# Shaping a minibinder against an acyl dehydratase

The surface this binder covers, on an acyl dehydratase from Pseudomonadota, takes in a strand, several helical stretches and the loops around them. It mixes hydrophobic side chains with polar and charged ones.

Target sequence: MGSVNSVCAFATVSLVVDAASIQAYAELTDDFNPIHIDPVFAATTPMGGVIAHGTMSICLIWQMLQKNLGADVFKSPALDVRFLKPVREGELLTAGGSPNASAPGLFDVWVRGTDGSERIVGTLWLPANAPAALIQGADK

Starting binder, 70 residues long: SEAEFIKDAFAEVQKDLGLNIKMRMNDDSFYLQVDSESGKKLRRSEKKISPSSKAIRAFLRLLGLFFLLL

A model of the two together, with the target as the first chain:
Amino acid sequence: MGSVNSVCAFATVSLVVDAASIQAYAELTDDFNPIHIDPVFAATTPMGGVIAHGTMSICLIWQMLQKNLGADVFKSPALDVRFLKPVREGELLTAGGSPNASAPGLFDVWVRGTDGSERIVGTLWLPANAPAALIQGADK
Amino acid sequence: SEAEFIKDAFAEVQKDLGLNIKMRMNDDSFYLQVDSESGKKLRRSEKKISPSSKAIRAFLRLLGLFFLLL
């Protein structure tokens, strides 16, 4: 486990990915692929069981970002992430991140599952005219 | 599918609001970039987002407000 840099770390957001949450997301997105909603079918796939929609985790990242950076994060974002592992039904997902010291306006983002291992890793870029308090706050 | 729903929503938002949206999604990655297009600022600045617009609801869902709508 990496050490937490508490001055720079974002407050996290969590979600229990249960069958009800998956079903609600399927209804909102009109994505009823049985790998997400049918345990009998999902057990026959290479996944061996129900997995959540990948974009549910993306939504959790955006909620975490809005909580930490405010709604202005949505004006000109560039989010670039990799899916490392599927999210199993029943997992507790936690999204978090921190400013990246390599450049102003660059942030690391992640989603971790129940076992603490990462489901998603990546970066968020905000334009150079992002609020200076967001960037300078990471220095304090 | 999830990818098709997202593509359709972005096309509506880009058309209605004059935003330049670049999106790529596959099994291994997700990329989203939203830019203000300098060549379309006059048209975009003259429009405002309608709360009843199907495009704005889809846009809010894609920006992670989905959880707040459950």

Nothing is measured in a lab: structures and outcomes alike come from computational prediction. The starting binder has no reliably modelled position on the target. Each round makes substitutions in the working design, the best binder so far, and is compared with it.

## The second strand and its surroundings

Round 1. Do V34I and L68I reduce the binder's affinity for the target?

Prediction: No, they raise it, and a credible complex appears. The binder's Ile34, in its second strand, lies against the target's Pro77 and forms a backbone hydrogen bond with it. Ile68, in the binder's final loop, touches the target's Phe74. Both hydrophobic side chains find hydrophobic partners, though their contributions cannot be separated. Both enter the working design.

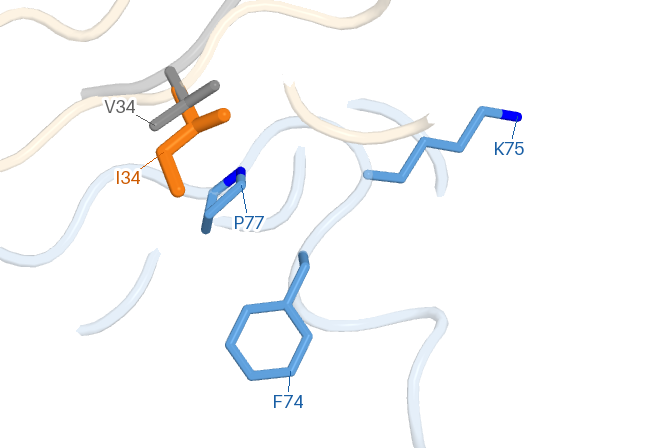
V34I near the target's Phe74, Lys75 and Pro77, with the old side chain gray, the new one orange and target residues blue. Dashes in these pictures mark polar contacts in a single prediction; the description keeps to bonds found in a majority of the models.

Round 2. Suppose F5D, D28A and L65F were introduced. What would happen to binding?

Prediction: It would probably weaken, and the complex can no longer be placed reliably. Of the three original residues, only the loop residue Asp28 has a steady contact, a backbone hydrogen bond with the target's Phe83. Alanine could make that bond too, so the contacts leave the loss unexplained. All three substitutions are dropped.

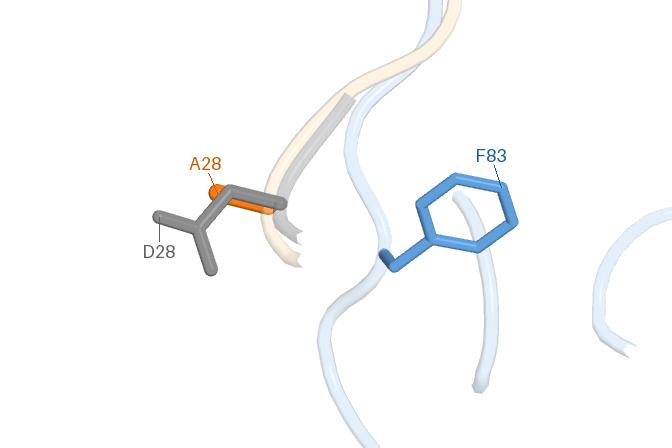
D28A beside the target's Phe83.

Round 3. Do N26D and R57H damage binding?

Prediction: They do; binding suffers. Arg57, in the binder's third helix, rests on the target's Leu28, while the shorter histidine finds no lasting partner. Position 26, in the first strand, only grazes the target's Phe83 either way. The lost contact or the added negative charge could matter. Neither substitution stays.

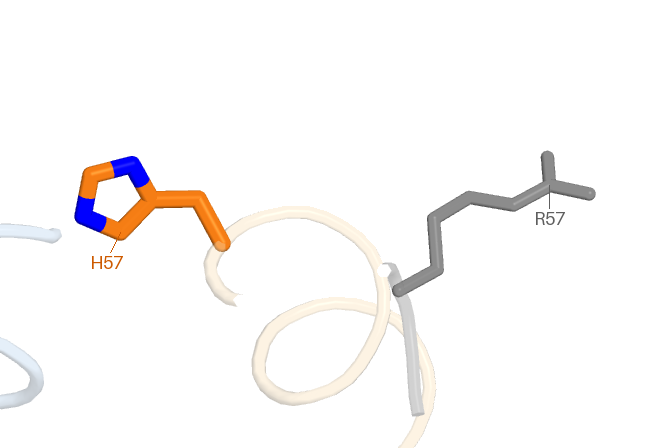
R57H, with the old binder laid onto the new pose and no target residue close enough to draw.

Round 4. Are L32I and R61V expected to increase affinity?

Prediction: No; a decrease is expected, and the binder shifts. At position 32 in the second strand, isoleucine keeps the backbone bond with the target's Leu79 but loses leucine's contact with the target's Trp62, perhaps because it branches closer to the backbone. In the third helix, Val61 meets the target's Tyr25 and Cys59, whereas arginine has no stable contact. Despite that gain, the pair is rejected.

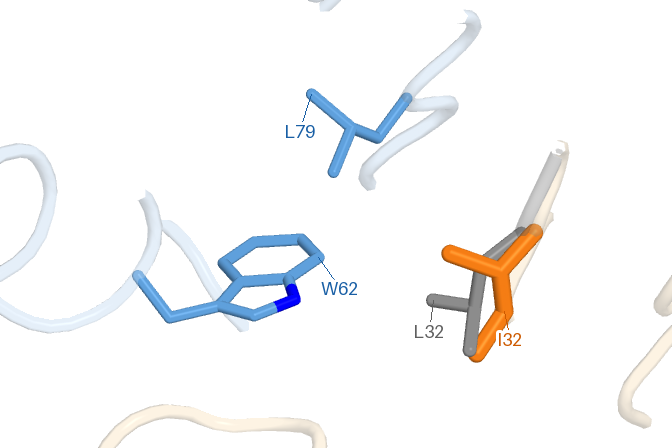
L32I with the target's Trp62 and Leu79.

Round 5. Do I34T, P51S and I68L reduce affinity?

Prediction: Yes, they reduce it, and the binder moves. Thr34 retains the backbone bond with the target's Pro77 but stops packing against it, plausibly because threonine is smaller and more polar. Leu68 loses the target's Phe74, and loop position 51 stays out of contact. The binder's Gln33 newly reaches the target's Ile135, but the working design stands.

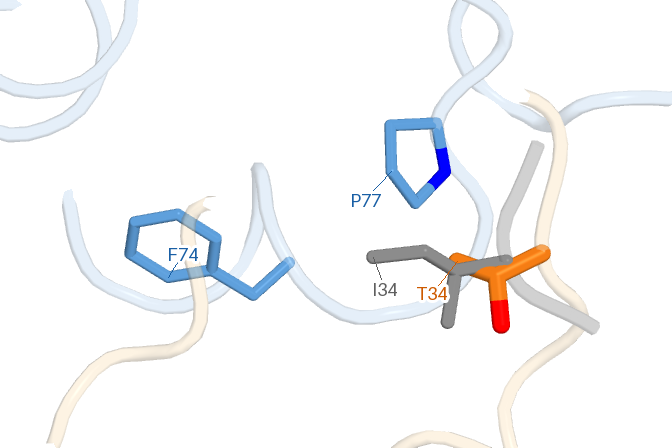
I34T near the target's Phe74 and Pro77.

## The helices and the strand's flanks

Round 6. What would happen to binding if F5L and R57E were introduced?

Prediction: It would probably weaken, with no dependable pose remaining. The binder's Arg57 rests on the target's Leu28, near the acidic Glu27 and Asp30, so a glutamate here could be repelled. Phe5, in the first helix, has no steady target contact, but its replacement could also contribute. Both are discarded.

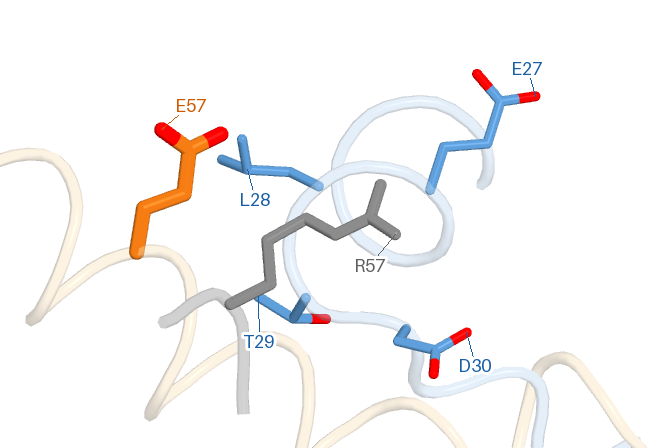
R57E, with the variant laid onto the earlier design's pose, near the target's Glu27, Leu28, Thr29 and Asp30.

Round 7. Is binding damaged by G39E and R57A?

Prediction: It isn't; binding is about the same. Position 39, in the second helix, just brushes the target's Phe74 before and after. Ala57 gives up arginine's contact with the target's Leu28, which suggests that this contact is dispensable and cannot alone explain rounds 3 and 6. The working design is unchanged.

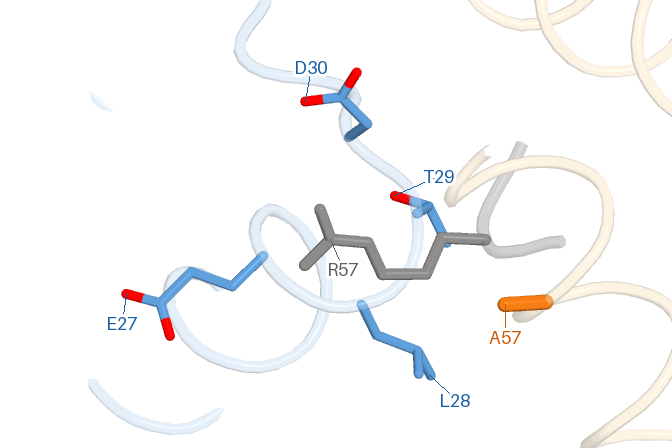
R57A near the target's Glu27, Leu28, Thr29 and Asp30.

Round 8. Should D28E and S36E be expected to increase affinity?

Prediction: Yes, an increase is expected. Glu28 keeps the backbone bond with the target's Phe83. In the second helix, Ser36 only skims the target's Lys75 and Ser76, while the longer Glu36 packs against Lys75. Opposite charges may help, although no salt bridge appears. Both substitutions carry forward.

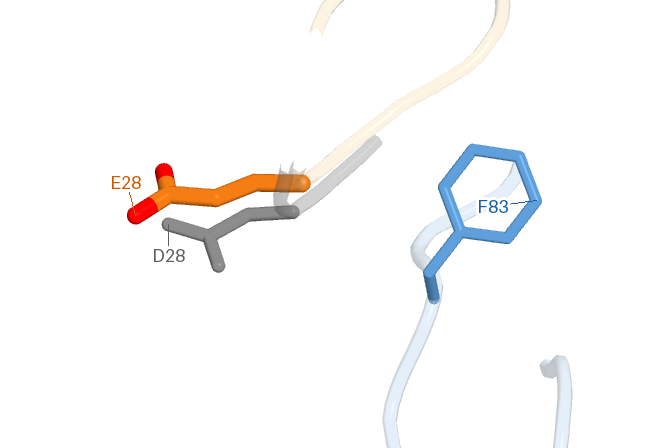
D28E beside the target's Phe83.

Round 9. Do Y31F, R61L and L62V reduce affinity?

Prediction: No, they raise it. In the second strand, Phe31 lies on the target's Asp80 just as tyrosine does. In the third helix, Leu61 takes over the contact that Arg61 by now makes with the target's Leu28, offering an uncharged, hydrophobic partner. Val62 keeps the target's Thr55 but loses its Ile58 and Cys59.

Elsewhere, the binder's Ile68 gains the target's Leu28, and the binder's Phe30 stops packing on the target's Val81. This mixed picture singles out no cause. All three are kept.

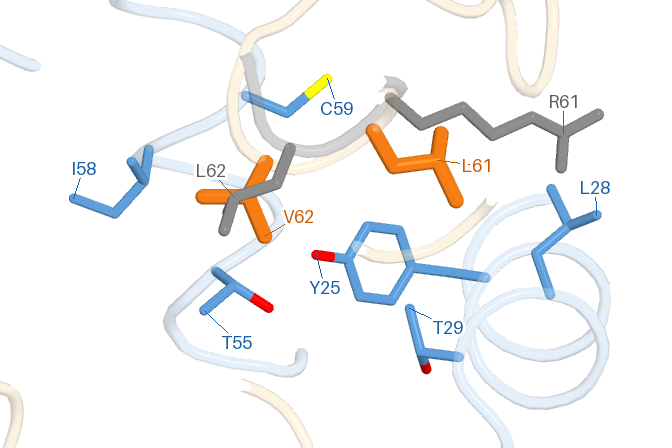
L62V and R61L among the target's Tyr25, Leu28, Thr29, Thr55, Ile58 and Cys59.

## The hairpin and neighbouring helices

Round 10. Suppose R24E and Q33N were introduced. How would binding respond?

Prediction: It would probably weaken greatly. Asn33, in the second strand, still touches the target's Ala78 and adds a hydrogen bond to the backbone of its Pro77. The binder's Ser29 and Phe30 gain packing on the target's Arg82 and Val81, while the binder's Ile68 loses the target's Leu28.

These changes hardly explain so large a drop. Position 24, in the first strand, has no steady target contact, though reversing its charge might disturb the binder itself. Neither substitution is retained.

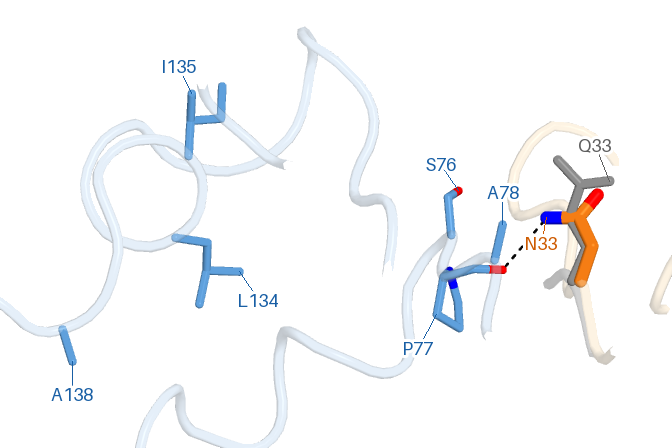
Q33N near the target's Ser76, Pro77 and Ala78, along with its Leu134, Ile135 and Ala138.

Round 11. Do R43K and L61V damage binding?

Prediction: They do; binding suffers badly, and the pose changes. Arg43, in the second helix, packs on the target's Ala71 and Asp72 and forms a salt bridge with the latter. Lysine holds neither contact despite its matching charge, perhaps for want of arginine's broad hydrogen-bonding tip. Val61 loses the target's Leu28.

The binder's Lys54 also loses its salt bridge with the target's Asp30, and the binder's Glu2 its bond to the target's Gly54 backbone. The pair is set aside.

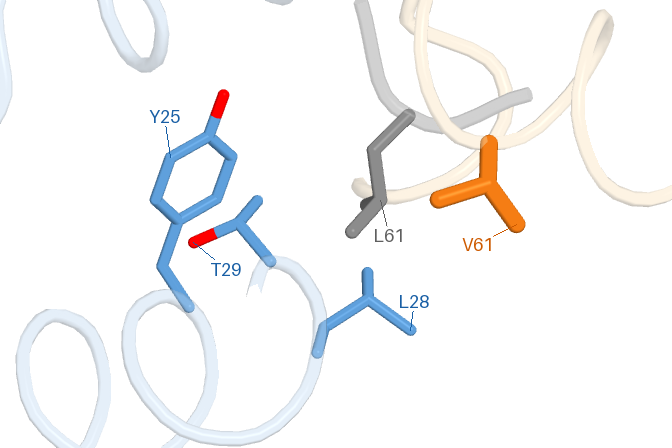
L61V near the target's Tyr25, Leu28 and Thr29.

Round 12. Are E28D and F30L expected to increase affinity?

Prediction: No; a decrease is expected. The backbone bonds from these positions to the target's Phe83 and Val81 survive. However, the binder's Phe30, in the second strand, spans the target's Ile58, Leu79 and Phe83, whereas leucine packs only on Phe83. The binder's Leu32 also loses the target's Trp62. An aromatic ring seems to fill this hydrophobic patch better, though E28D may share the cost. Both are dropped.

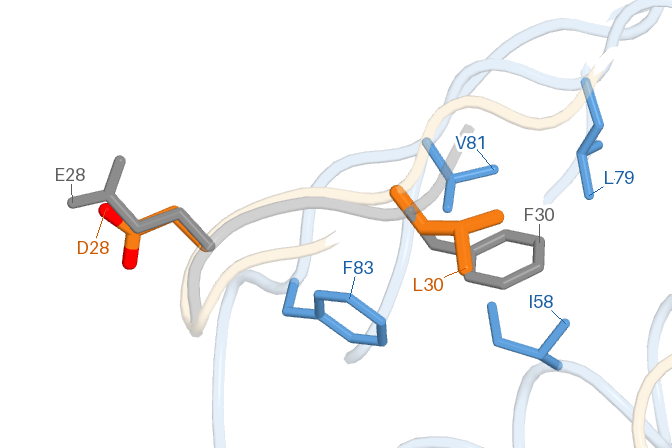
F30L and E28D with the target's Ile58, Leu79, Val81 and Phe83.

## The first helix, third helix and tail

Round 13. Do E2V, K22L and L69F reduce affinity?

Prediction: Yes, they reduce it. Glu2, in the first helix, touches the target's His53 and hydrogen-bonds with its Gly54 and Thr55, despite sitting near the like-charged Asp31. Valine cannot make such side-chain bonds and instead lies against the target's Asp31 and Asn33. Position 22, in the first strand, stays out of contact.

In the tail, Leu69 scarcely reaches the target's Leu15, while Phe69 packs on it and on the target's Ser21, Tyr25 and Met56. The lost hydrogen bonds may outweigh that gain. None of the three stays.

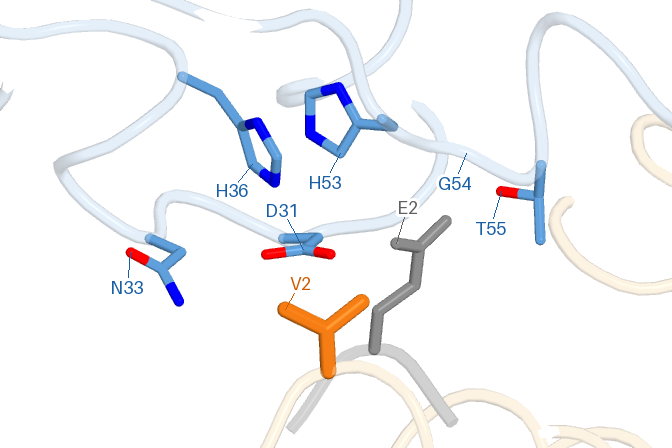
E2V near the target's Asp31, Asn33, His36, His53, Gly54 and Thr55.

Round 14. What would A9I and V62I do to binding?

Prediction: It would likely improve. Ile9, in the first helix, comes just within reach of the target's Thr29, unlike alanine. Ile62 keeps valine's contact with the target's Thr55. The binder's Phe5 and Arg43 gain the target's Asp31 and Phe74, respectively, so the larger side chains may help indirectly by settling the helices. Both join the working design.

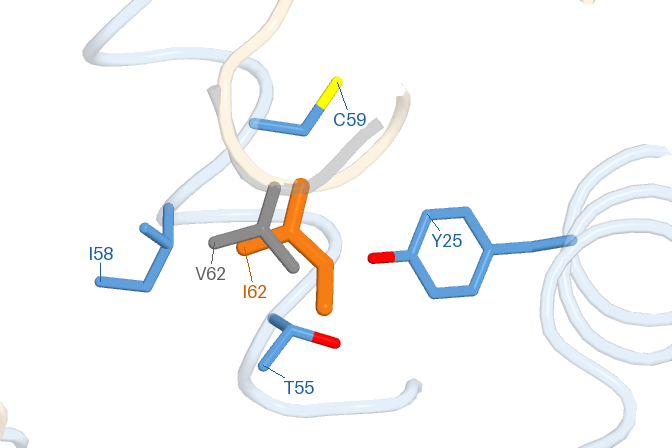
V62I among the target's Tyr25, Thr55, Ile58 and Cys59.

Round 15. Is binding damaged by E2G and E36R?

Prediction: It is; binding suffers severely, and no trustworthy pose remains. Glycine removes the side chain that the binder's Glu2 sets against the target's His53, Gly54 and Thr55, and may loosen the helix. Glu36 by now only brushes the target's Lys75 and Ser76, but arginine would bring a like charge near that lysine. Either could be responsible, and both are rejected.

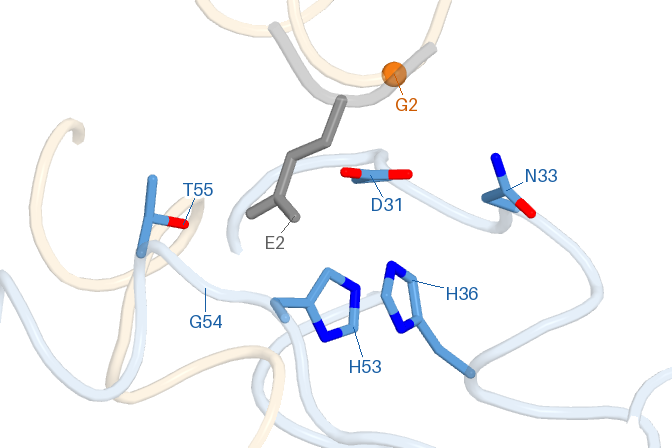
E2G, with the variant laid onto the earlier design's pose, near the target's Asp31, His36, His53, Gly54 and Thr55.

Round 16. Are L61V and L69N expected to increase affinity?

Prediction: Yes, an increase is expected. Val61 keeps leucine's contacts with the target's Tyr25 and Leu28 and adds its Thr29. Position 69 has no steady partner either way. The binder's Glu2 trades its bond to the target's Gly54 for one to His36. Valine at 61 also appears in the setbacks of rounds 4 and 11, so its value may depend on its surroundings, or the accompanying substitutions may decide the result. Both are kept.

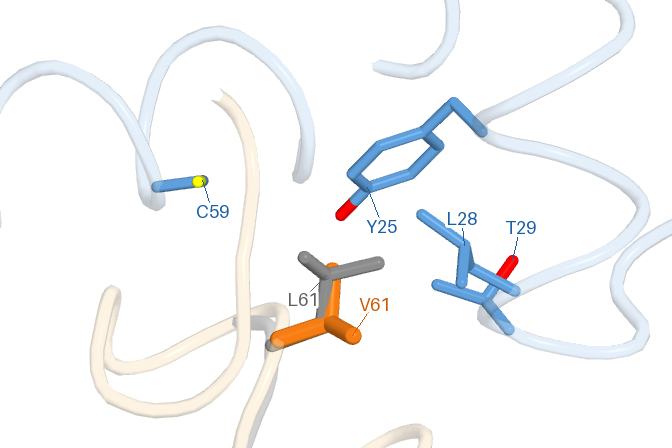
L61V with the target's Tyr25, Leu28, Thr29 and Cys59.

## What this target wants from a binder

The design from round 16 is the best overall, with a confidently modelled interface and far better predicted binding than the start.

Final binder: SEAEFIKDIFAEVQKDLGLNIKMRMNDESFFLQIDEESGKKLRRSEKKISPSSKAIRAFLVILGLFFINL

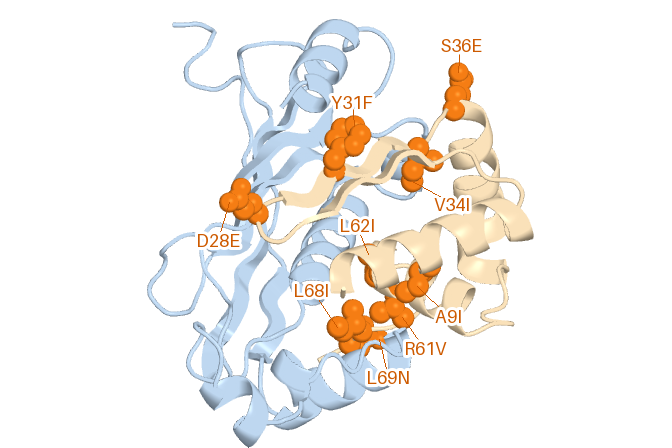
The final complex, with the target pale blue, the binder pale orange and side chains that differ from the start as orange spheres.

The predictions favor a binder that pairs its backbone, at positions 28, 30, 32 and 34, with the target's Phe83, Val81, Leu79 and Pro77. Those bonds should be backed by hydrophobic side chains: an aromatic ring at 30, leucine at 32 for the target's Trp62, and isoleucine at 34.

Alongside, they favor aliphatic residues at binder positions 61, 62 and 68, facing the target's Tyr25 and Leu28, Thr55, and Cys59 respectively. The favored polar anchors are a hydrogen-bonding Glu2, and Arg43 and Lys54 for salt bridges with the target's Asp72 and Asp30.

Because substitutions come in groups, each preference is tentative. The predictions discourage shrinking the side chains at binder positions 2, 30 and 34, swapping Arg43 for lysine, and placing negative charge at 24 or 57 or positive charge at 36. They also caution against judging a design by a new contact alone, since several variants gain one while predicted binding falls.